Engineer: The target is a DUF6966 domain-containing protein from Mycoavidus.

Target sequence: MTQAEDIKLILIEMLALLKLSNAKEWEKTIQKLSYEILDIPNETKREILSLYGGMGSLNDLILHKDGYPLKKENDEFDSLKTQLYDLCREDLIVGKGKE

Starting nanobody, numbered sequentially along the chain: QVQLVESGGALVQPGGSLRLSCAASGFTFSDAYMRWYRQAPGKEREWVAAILRGGRVPTYEDSVKGRFTISRDDARNTVYLQMNSLKPEDTAVYYCAARPLERPGSSSELILIVHWGQGTQVTVSS

This is the structural model for those sequences.
């Protein structure tokens, strides 16, 4: 099983949680990435990592339903965000190997 | 045929420890993400802990961080939950869940399948 397949599974699980809330823009973003990750994995990983910085980033996202934060779902979503970030960074953490 | 069998649930006093096991068969365990969930009486089932392939990136729900440890032994097709410093609010049926990736001959479709175990009862009471 490839790294890209791992990333796709995480994105699919994140998408399921996003559908429980009113985060429609994030649903579209995550769904697009889930379709692309197997075809263009390096570009898709860069896109994913760009989501983790700044205001309004994936790190700032709180899942709500009917105006209330979904505490249990946010805990699970935070786990998925951590796993996704770590998977996308693997090449960076190991280094490029040569220069 | 997929099977997940939890064991290790028991009655313990507050502050005690338990180790839950979930033995898996019928799929390629090393390719599956493993999770623990729990359901307290009258409550919805909630996520507790998760671990990726190869034992990577264990994560935990906030109320169990520092007390519970998820691990896996791919040679034995088993996922574990070590529970320390148990509290009455940890009382629940604990379920393991497997999320094997299936690739049905085509690389374009990954199917998310969730398999559940039968559960094992953990009761924390003096």
């Amino acid at each position: 099983m490839t790294q890209a397949e791992d990333i796709k599974l995480i994105l699919i699980e994140m998408l399921a949680l996003l559908k429980l809330s009113n985060a429609k823009e994030w649903e579209k973003t995550i769904q697009k990435l889930s379709y692309e990750i197997l075809d263009i994995p390096n570009e898709t990983k860069r896109e994913i990592l760009s989501l983790y910085g700044g205001m309004g980033s994936l790190n700032d996202l709180i899942l709500h339903k009917d105006g209330y934060p979904l505490k249990k779902e946010n805990d699970e979503f935070d786990s998925l965000k951590t796993q996704l970030y770590d998977l996308c960074r693997e090449d960076l953490i190991v280094g490029k190997g040569k220069e | 045929q997929v099977q997940l069998v939890e064991s290790g649930g028991a009655l313990v006093q507050p502050g005690g420890s338990l180790r839950l096991s979930c033995a898996a068969s019928g799929f390629t365990f090393s390719d599956a993400y493993m999770r623990w969930y729990r359901q307290a009486p009258g409550k919805e089932r909630e996520w507790v802990a998760a671990i990726l392939r190869g034992g990577r990136v264990p994560t935990y729900e906030d109320s169990v961080k520092g007390r519970f440890t998820i691990s896996r032994d791919d040679a034995r097709n088993t996922v574990y939950l070590q529970m320390n410093s148990l509290k009455p609010e940890d009382t629940a049926v604990y379920y393991c869940a497997a999320r094997p990736l299936e690739r049905p001959g085509s690389s374009s479709e990954l199917i998310l399948i969730v398999h559940w175990g039968q559960g094992t009862q953990v009761t924390v009471s003096s």

Analyst: All structures and binding changes here come from computational predictions of the interface, not from measurements.

Engineer: What happens in the first round, with I51F and R53G in the nanobody's CDR2 and R99K in CDR3?

Analyst: The variant is predicted to bind worse than the start. It enlarges a hydrophobic side chain, removes one arginine and swaps another for lysine. Neither design can be placed reliably on the target, so contacts offer no explanation.

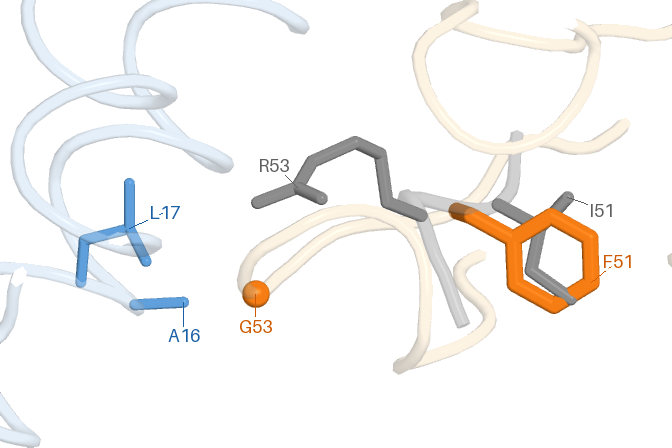
R53G and I51F near target Ala16 and Leu17, with the old binder laid onto the new pose; old side chains are gray, new ones orange and target residues blue. Dashes in these pictures mark polar contacts in a single prediction; the description keeps to bonds found in a majority of the models.

Engineer: And R99S alone, again from the start?

Analyst: It ranks lower. A long, positive CDR3 side chain becomes short and neutral, but the binding position is too uncertain to say what is lost. The start remains the best design so far.

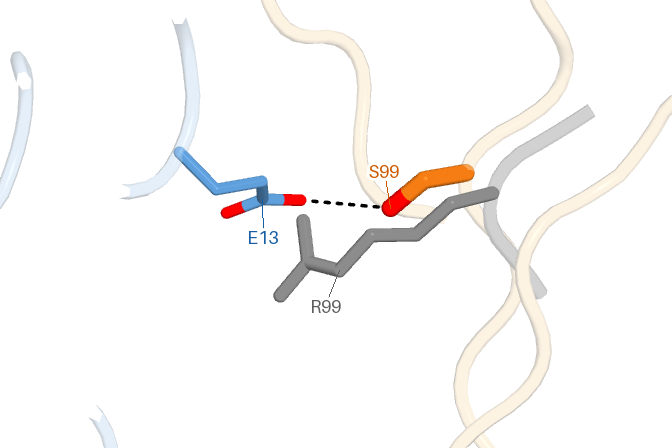
R99S beside target Glu13.

Engineer: What about D31R and Y33R in CDR1, with R103S in CDR3?

Analyst: This design is predicted to bind better, and it has a well-defined pose. Binder Arg31 forms a salt bridge with target Glu5. Binder Arg33 pairs with target Glu13, rests against Leu80 and hydrogen-bonds to Gln83, while binder Ser103 makes no lasting contact. Matching positive side chains to an acidic helix plausibly helps, though this round cannot apportion credit. All three substitutions carry forward.

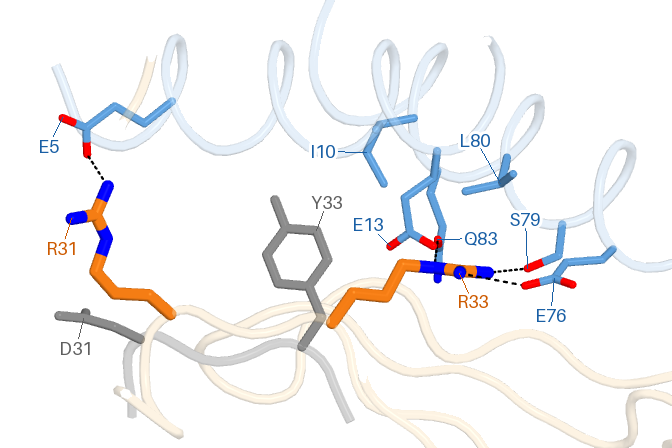
Y33R and D31R with target Glu5, Glu13, Leu80 and Gln83.

Engineer: From that design, what does reverting with R33Y do?

Analyst: The modelled interaction gets weaker, and the pose becomes uncertain again. Tyrosine can pack and hydrogen-bond, but it cannot replace arginine's salt bridge to target Glu13. As the only change, it shows that binder Arg33 contributes in this design, so the arginine stays.

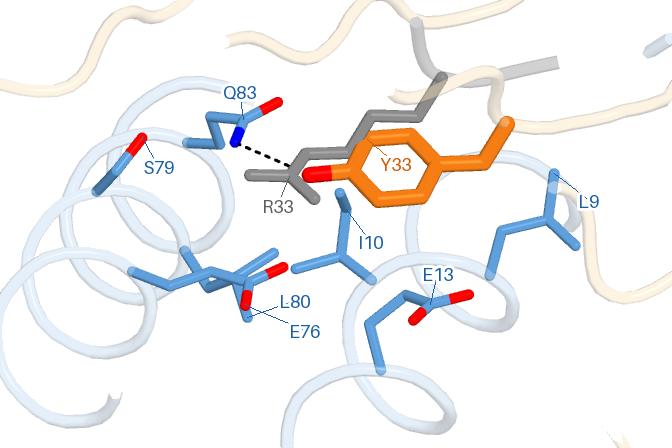
R33Y among target Leu9, Ile10, Glu13, Leu80 and Gln83.

Engineer: How do R33Q, V57P and I111V fare together?

Analyst: They rank far lower, with no dependable pose. Glutamine lacks the charge that pairs with target Glu13. In CDR2, Val57 lies against target Gln83 and Asp86 and hydrogen-bonds to Gln83 through its backbone, an arrangement that proline's rigid ring and missing amide hydrogen could disrupt. Ile111 in CDR3 only grazes target Ala16, making it a less obvious cause.

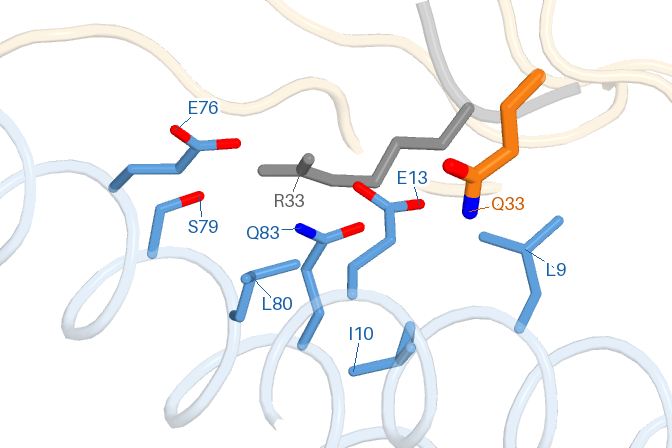
R33Q with target Glu13, Leu80 and Gln83.

Engineer: What if CDR1 takes R31H and R33F?

Analyst: That pair is expected to reduce affinity. Histidine is mostly neutral and phenylalanine is nonpolar, so the salt bridges to target Glu5 and Glu13 are presumably lost. The variant's placement is too doubtful to show whether the rings gain any packing in return.

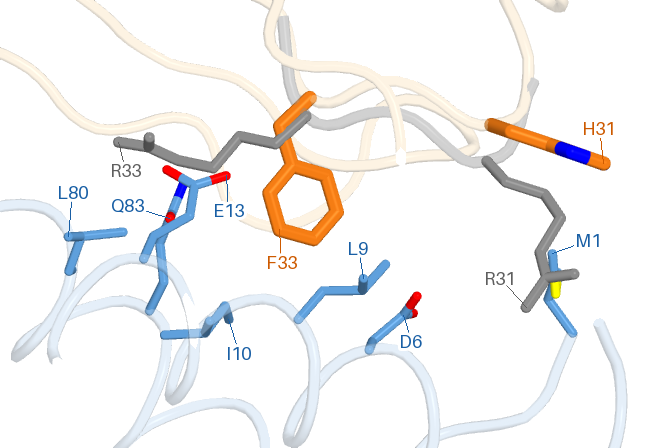
R33F and R31H near target Met1, Asp6, Leu9, Glu13 and Gln83.

Engineer: And P58A in CDR2 with R99S?

Analyst: The result is a much poorer predicted binder, without a settled pose. In the best design so far, binder Arg99 forms a salt bridge with target Glu13, which serine cannot reproduce. Binder Pro58 has no consistent target contact, but it may hold its loop in shape. Either substitution could be costly here.

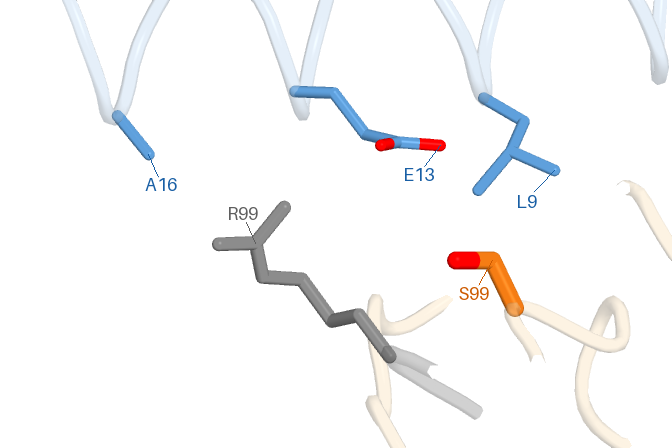
R99S with target Leu9, Glu13 and Ala16.

Engineer: What comes of R53T with P104T?

Analyst: Binding is predicted to be worse. Binder Arg53 lies against target Asp6 and pairs with its charge, whereas Pro104 in CDR3 only brushes target Leu38. Threonine at 53 gives up both reach and charge, which may account for the drop, although there is no trustworthy new pose to confirm it.

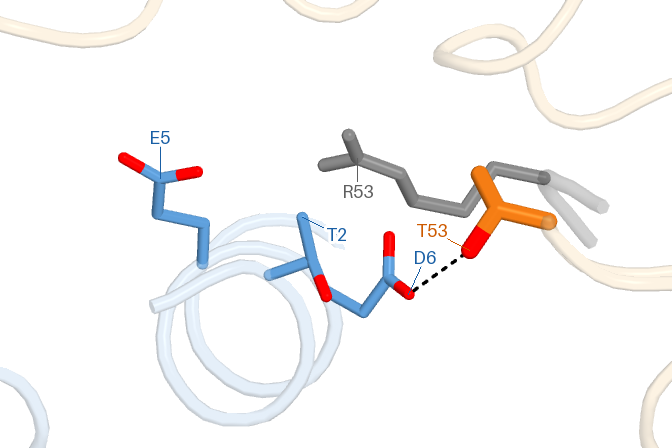
R53T near target Thr2, Glu5 and Asp6.

Engineer: How about R31H, R33A and R35Y, all in CDR1?

Analyst: The modelled interaction gets far weaker. Binder Arg31 pairs with target Glu5, and binder Arg33 and Arg35 with target Glu13. Replacing them together strips the loop of its positive charge facing the acidic helix, a likely reason that the nanobody no longer finds a clear position.

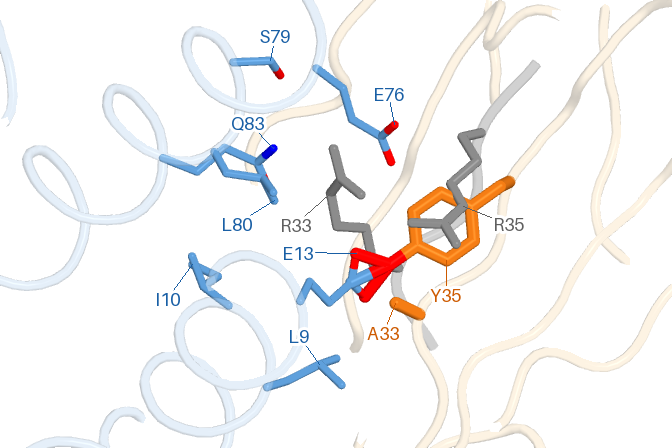
R33A and R35Y with target Glu13, Glu76, Leu80 and Gln83.

Engineer: What does R53L do by itself?

Analyst: It ranks much lower, and its pose is unresolved. Branched, nonpolar leucine cannot keep the salt bridge to target Asp6. This design may depend on that pairing, or leucine's shape may fit the site poorly. Binder Arg53 is kept.

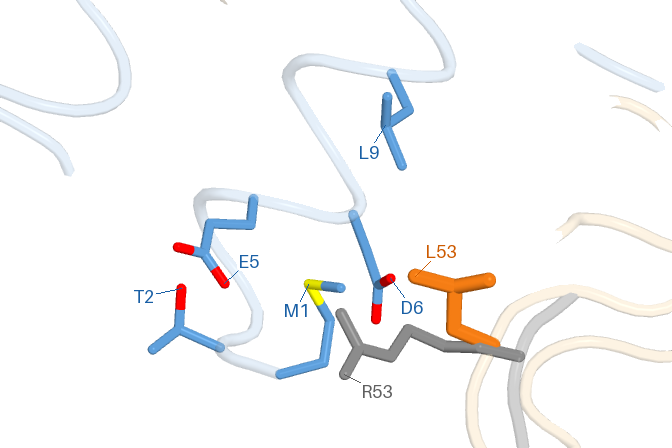
R53L among target Met1, Glu5, Asp6 and Leu9.

Engineer: And R31Y combined with L52V?

Analyst: That makes a poorer predicted binder with an uncertain placement. Tyrosine gives up the charge pairing with target Glu5. Leu52 in CDR2 nestles against target Gln83 and Leu87, and the shorter valine may not reach them. The effects cannot be separated.

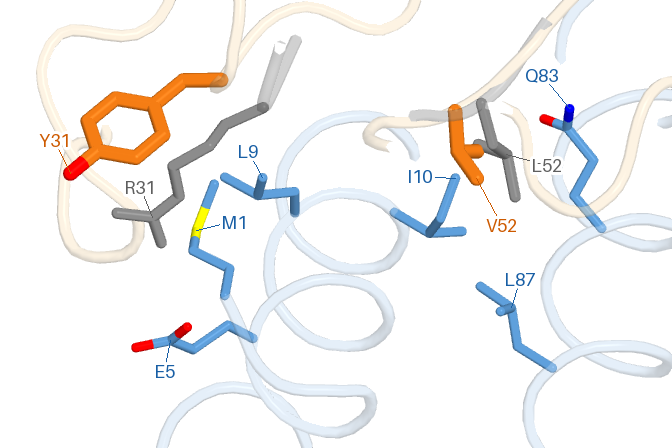
L52V and R31Y with target Glu5, Ile10, Gln83 and Leu87.

Engineer: What about R99L and G105P in CDR3?

Analyst: They are expected to reduce affinity. Leucine cannot supply the salt bridge from binder Arg99 to target Glu13. Binder Gly105 makes no persistent contact, but proline would restrict the shapes its loop can take. With no reliable structure for the complex, both explanations stay tentative.

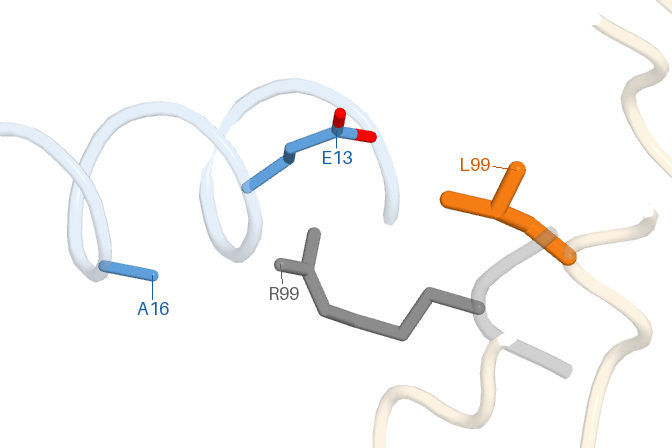
R99L beside target Glu13 and Ala16.

Engineer: How does R33G with L112M compare?

Analyst: It is predicted to bind far worse and has no definite pose. Glycine removes the whole side chain that meets target Glu13, Leu80 and Gln83, and may loosen CDR1 as well. Leu112 in CDR3 only skims target Ala16 in the best design so far, so position 33 is the likelier cause.

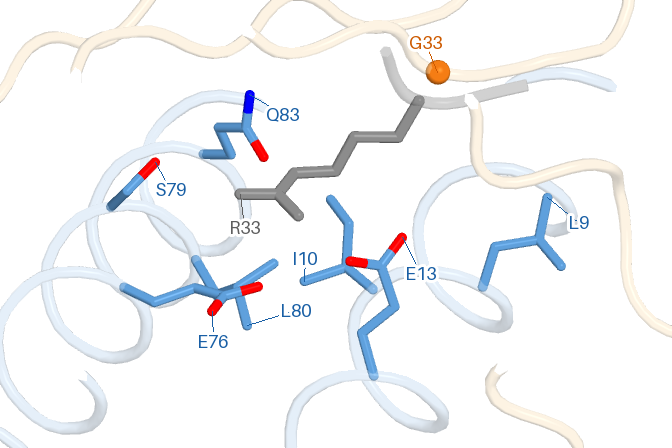
R33G with target Ile10, Glu13, Leu80 and Gln83.

Engineer: What happens with R31D and R99S together?

Analyst: This variant is predicted to bind far better, and both substitutions carry forward. The arginines' salt bridges to target Glu5 and Glu13 go. Instead, binder Asp31 hydrogen-bonds to the backbone of target Met1, and binder Ser99 lightly touches target Met1 and Leu9.

The pose also shifts. Binder Arg53 gains a salt bridge with target Glu90, and binder Val57 reaches target Thr82, although binder Arg33 leaves target Leu80 and framework Glu44 comes near the like charge of target Glu73. Since R99S ranks lower in its earlier settings, the gain probably depends on Asp31 or on the pair allowing a better overall fit.

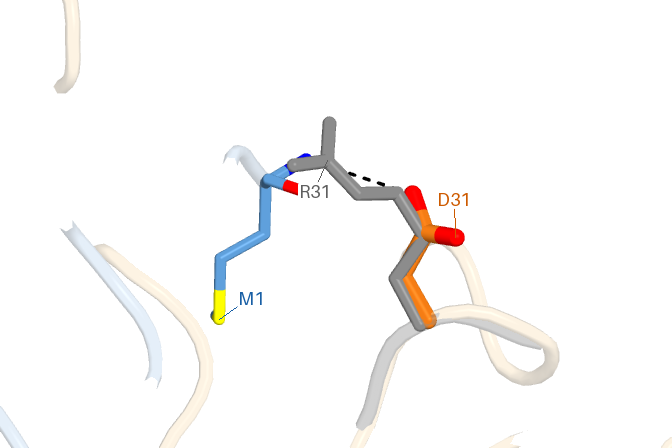
R31D near target Met1, with the old binder laid onto the new pose.

Engineer: On that background, what does V57N do?

Analyst: The modelled interaction becomes much weaker, and the pose is no longer reliable. Binder Val57 sits against target Thr82, Gln83 and Asp86, with its backbone hydrogen-bonded to Gln83. Asparagine has the same backbone groups, so the loss suggests that valine's nonpolar, branched side chain matters, for packing or for holding that backbone in place. Valine stays.

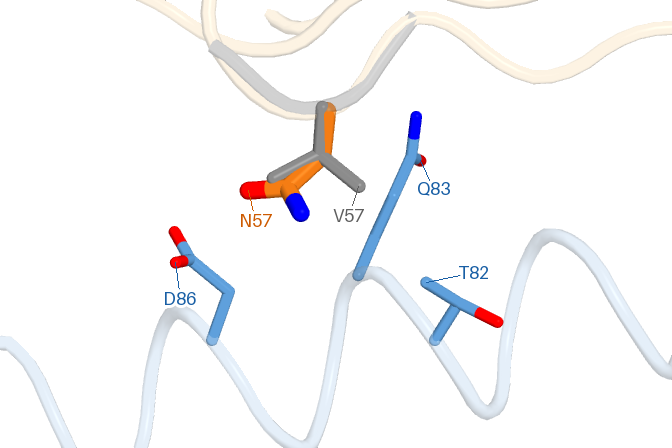
V57N with target Thr82, Gln83 and Asp86, the variant laid onto the earlier design's pose.

Engineer: And R33Y, now that the binder has Asp31 and Ser99?

Analyst: It ranks far lower and cannot be placed with confidence. Here binder Arg33 lies against target Ile10 and Gln83, hydrogen-bonds to Gln83 and pairs with Glu13. In this setting, tyrosine apparently cannot make up for losing those arginine interactions.

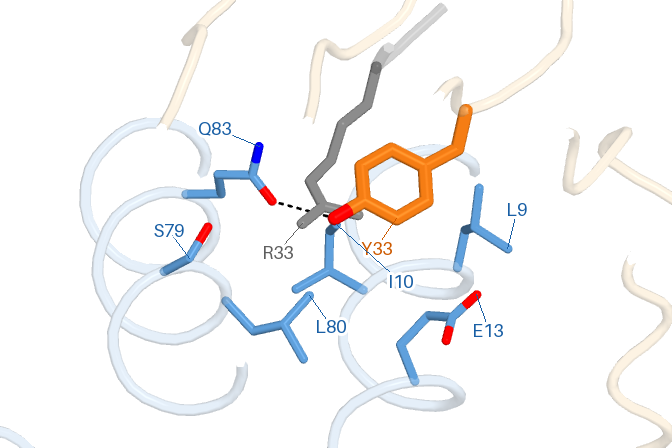
R33Y with target Ile10, Glu13, Ser79 and Gln83.

Engineer: What is the effect of P100Y in CDR3?

Analyst: It is expected to enhance affinity, and it is kept. Its own contacts explain little: the proline grazes target Met1, and the tyrosine grazes target Leu9. Elsewhere, binder Arg33 now presses against target Glu13 and Leu80, binder Arg35 gains a salt bridge with target Glu76, and binder Glu44 moves clear of target Glu73.

Against that, binder Asp31 loses its hydrogen bond to target Met1, and framework Glu46 its salt bridge to target Lys72. Replacing the rigid proline may help indirectly, by letting the interface settle differently.

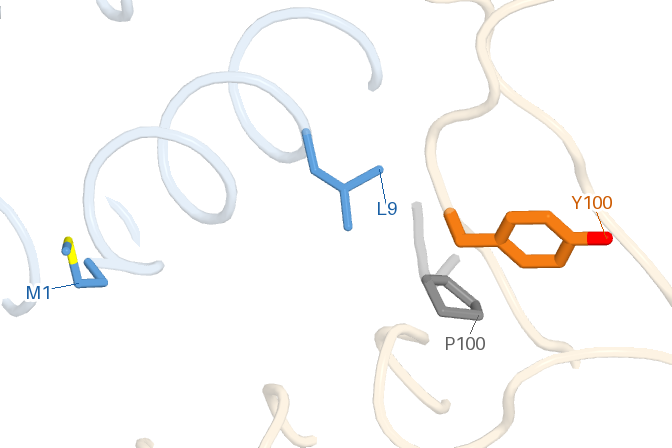
P100Y near target Met1 and Leu9.

Engineer: With Tyr100 in the binder, how do R33Y and R53M fare?

Analyst: They give a better predicted binder, and both carry forward. Binder Tyr33 gives up the salt bridge to target Glu13 but keeps the hydrogen bond to Gln83, and its ring fits against target Leu9, Ile10, Leu80 and Gln83. Binder Met53 rests on target Asp6 in place of a salt bridge. Binder Asp31 regains its bond to target Met1, and binder Leu101 meets target Glu5. On the other side, binder Thr59 loses its packing with target Thr82, and framework Asp62 approaches the like charge of target Asp75.

Burying the ring in a hydrophobic patch may now outweigh the lost charge pairs. R33Y alone ranks lower in earlier designs, so its fit here probably depends on Met53, Tyr100 or both.

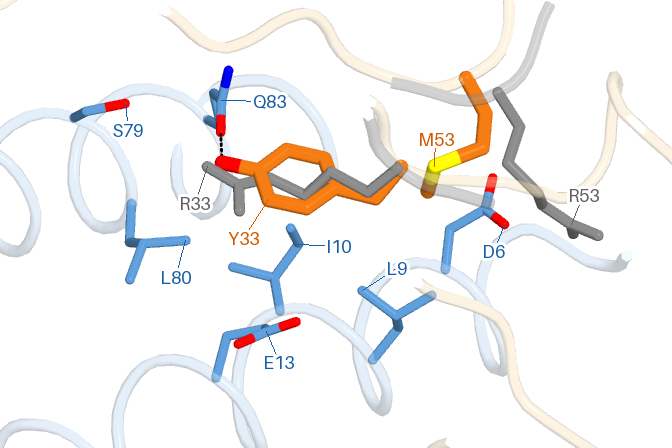
R33Y and R53M with target Asp6, Leu9, Ile10, Glu13, Leu80 and Gln83.

Engineer: What about L52S with L112F?

Analyst: That variant is predicted to bind much worse. Binder Leu52 fits against target Ile10, Gln83 and Leu87, whereas serine scarcely reaches Gln83. Binder Phe112 contacts target Leu9, Ile12 and Glu13, just as the leucine does. Binder Met53 picks up target Leu9 and Ile10, but binder Tyr33 loses Leu9, and binder Val57 loses its backbone hydrogen bond to target Gln83. A gap left at position 52 is the more apparent cause, though the bulkier ring at 112 could contribute. Neither is kept.

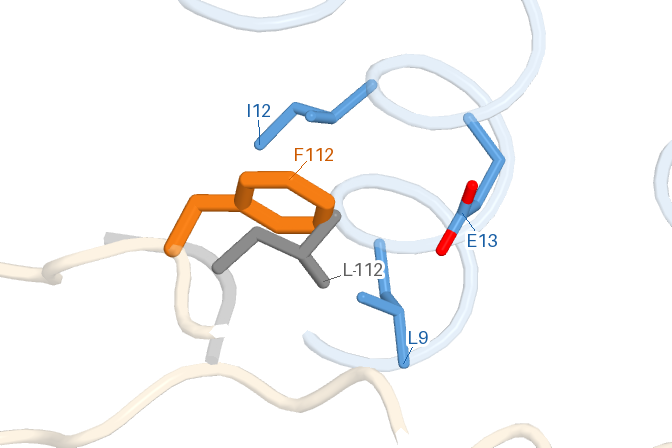
L112F against target Leu9, Ile12 and Glu13.

Engineer: Which design is best overall?

Analyst: The one from the round combining R33Y and R53M. It ranks far higher than the start and has a confidently predicted interface. With positions 31 and 33 back at their starting residues, its net substitutions are R53M, R99S, P100Y and R103S.

Its sequence is: QVQLVESGGALVQPGGSLRLSCAASGFTFSDAYMRWYRQAPGKEREWVAAILMGGRVPTYEDSVKGRFTISRDDARNTVYLQMNSLKPEDTAVYYCAASYLESPGSSSELILIVHWGQGTQVTVSS

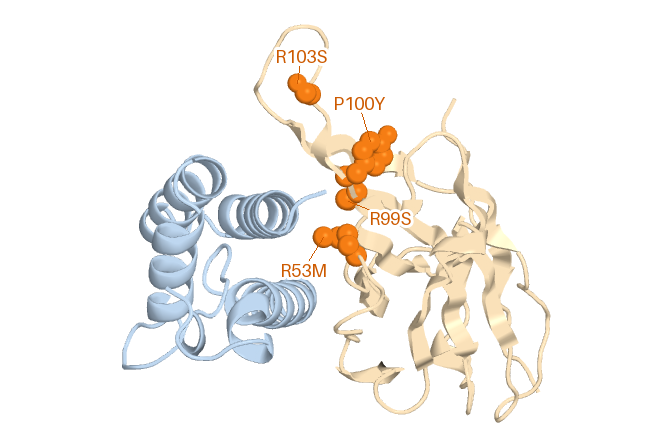
The whole final complex, with the target pale blue, the binder pale orange and side chains that differ from the start as orange spheres.

Engineer: So what does this target want from a binder?

Analyst: The predictions favor hydrophobic packing on its helices, supported by hydrogen bonds and well-placed charges. At the center, binder Tyr33 and Leu52 together cover target Leu9, Ile10, Leu80 and Leu87. Target Gln83 hydrogen-bonds with binder Tyr33, Thr59 and the backbone of Val57, where a compact, nonpolar side chain is preferred. The CDR3 leucines at 101, 110 and 112 line the target helix from Glu5 to Glu13, and framework Trp47 lies on target Asp75, Glu76 and Ser79.

Around that core, binder Arg35 pairs with target Glu13 and Glu76, binder Arg56 with target Asp86 and Glu90, and binder Glu46 with target Lys72. The binder's small, polar Ser99 hydrogen-bonds to target Glu13, and its Tyr37 to target Glu76. Many of these roles rest on the modelled structure alone.

The predictions argue against asparagine at binder position 57 and leucine at 53. From combined substitutions, they also caution against proline at 57, a shortened side chain at 52 and a tiny one at 33. Although the target surface is acidic, more arginine is not always favored: those at binder positions 31, 33, 53 and 99 can go, but only in particular combinations, so each substitution needs judging in the design that carries it.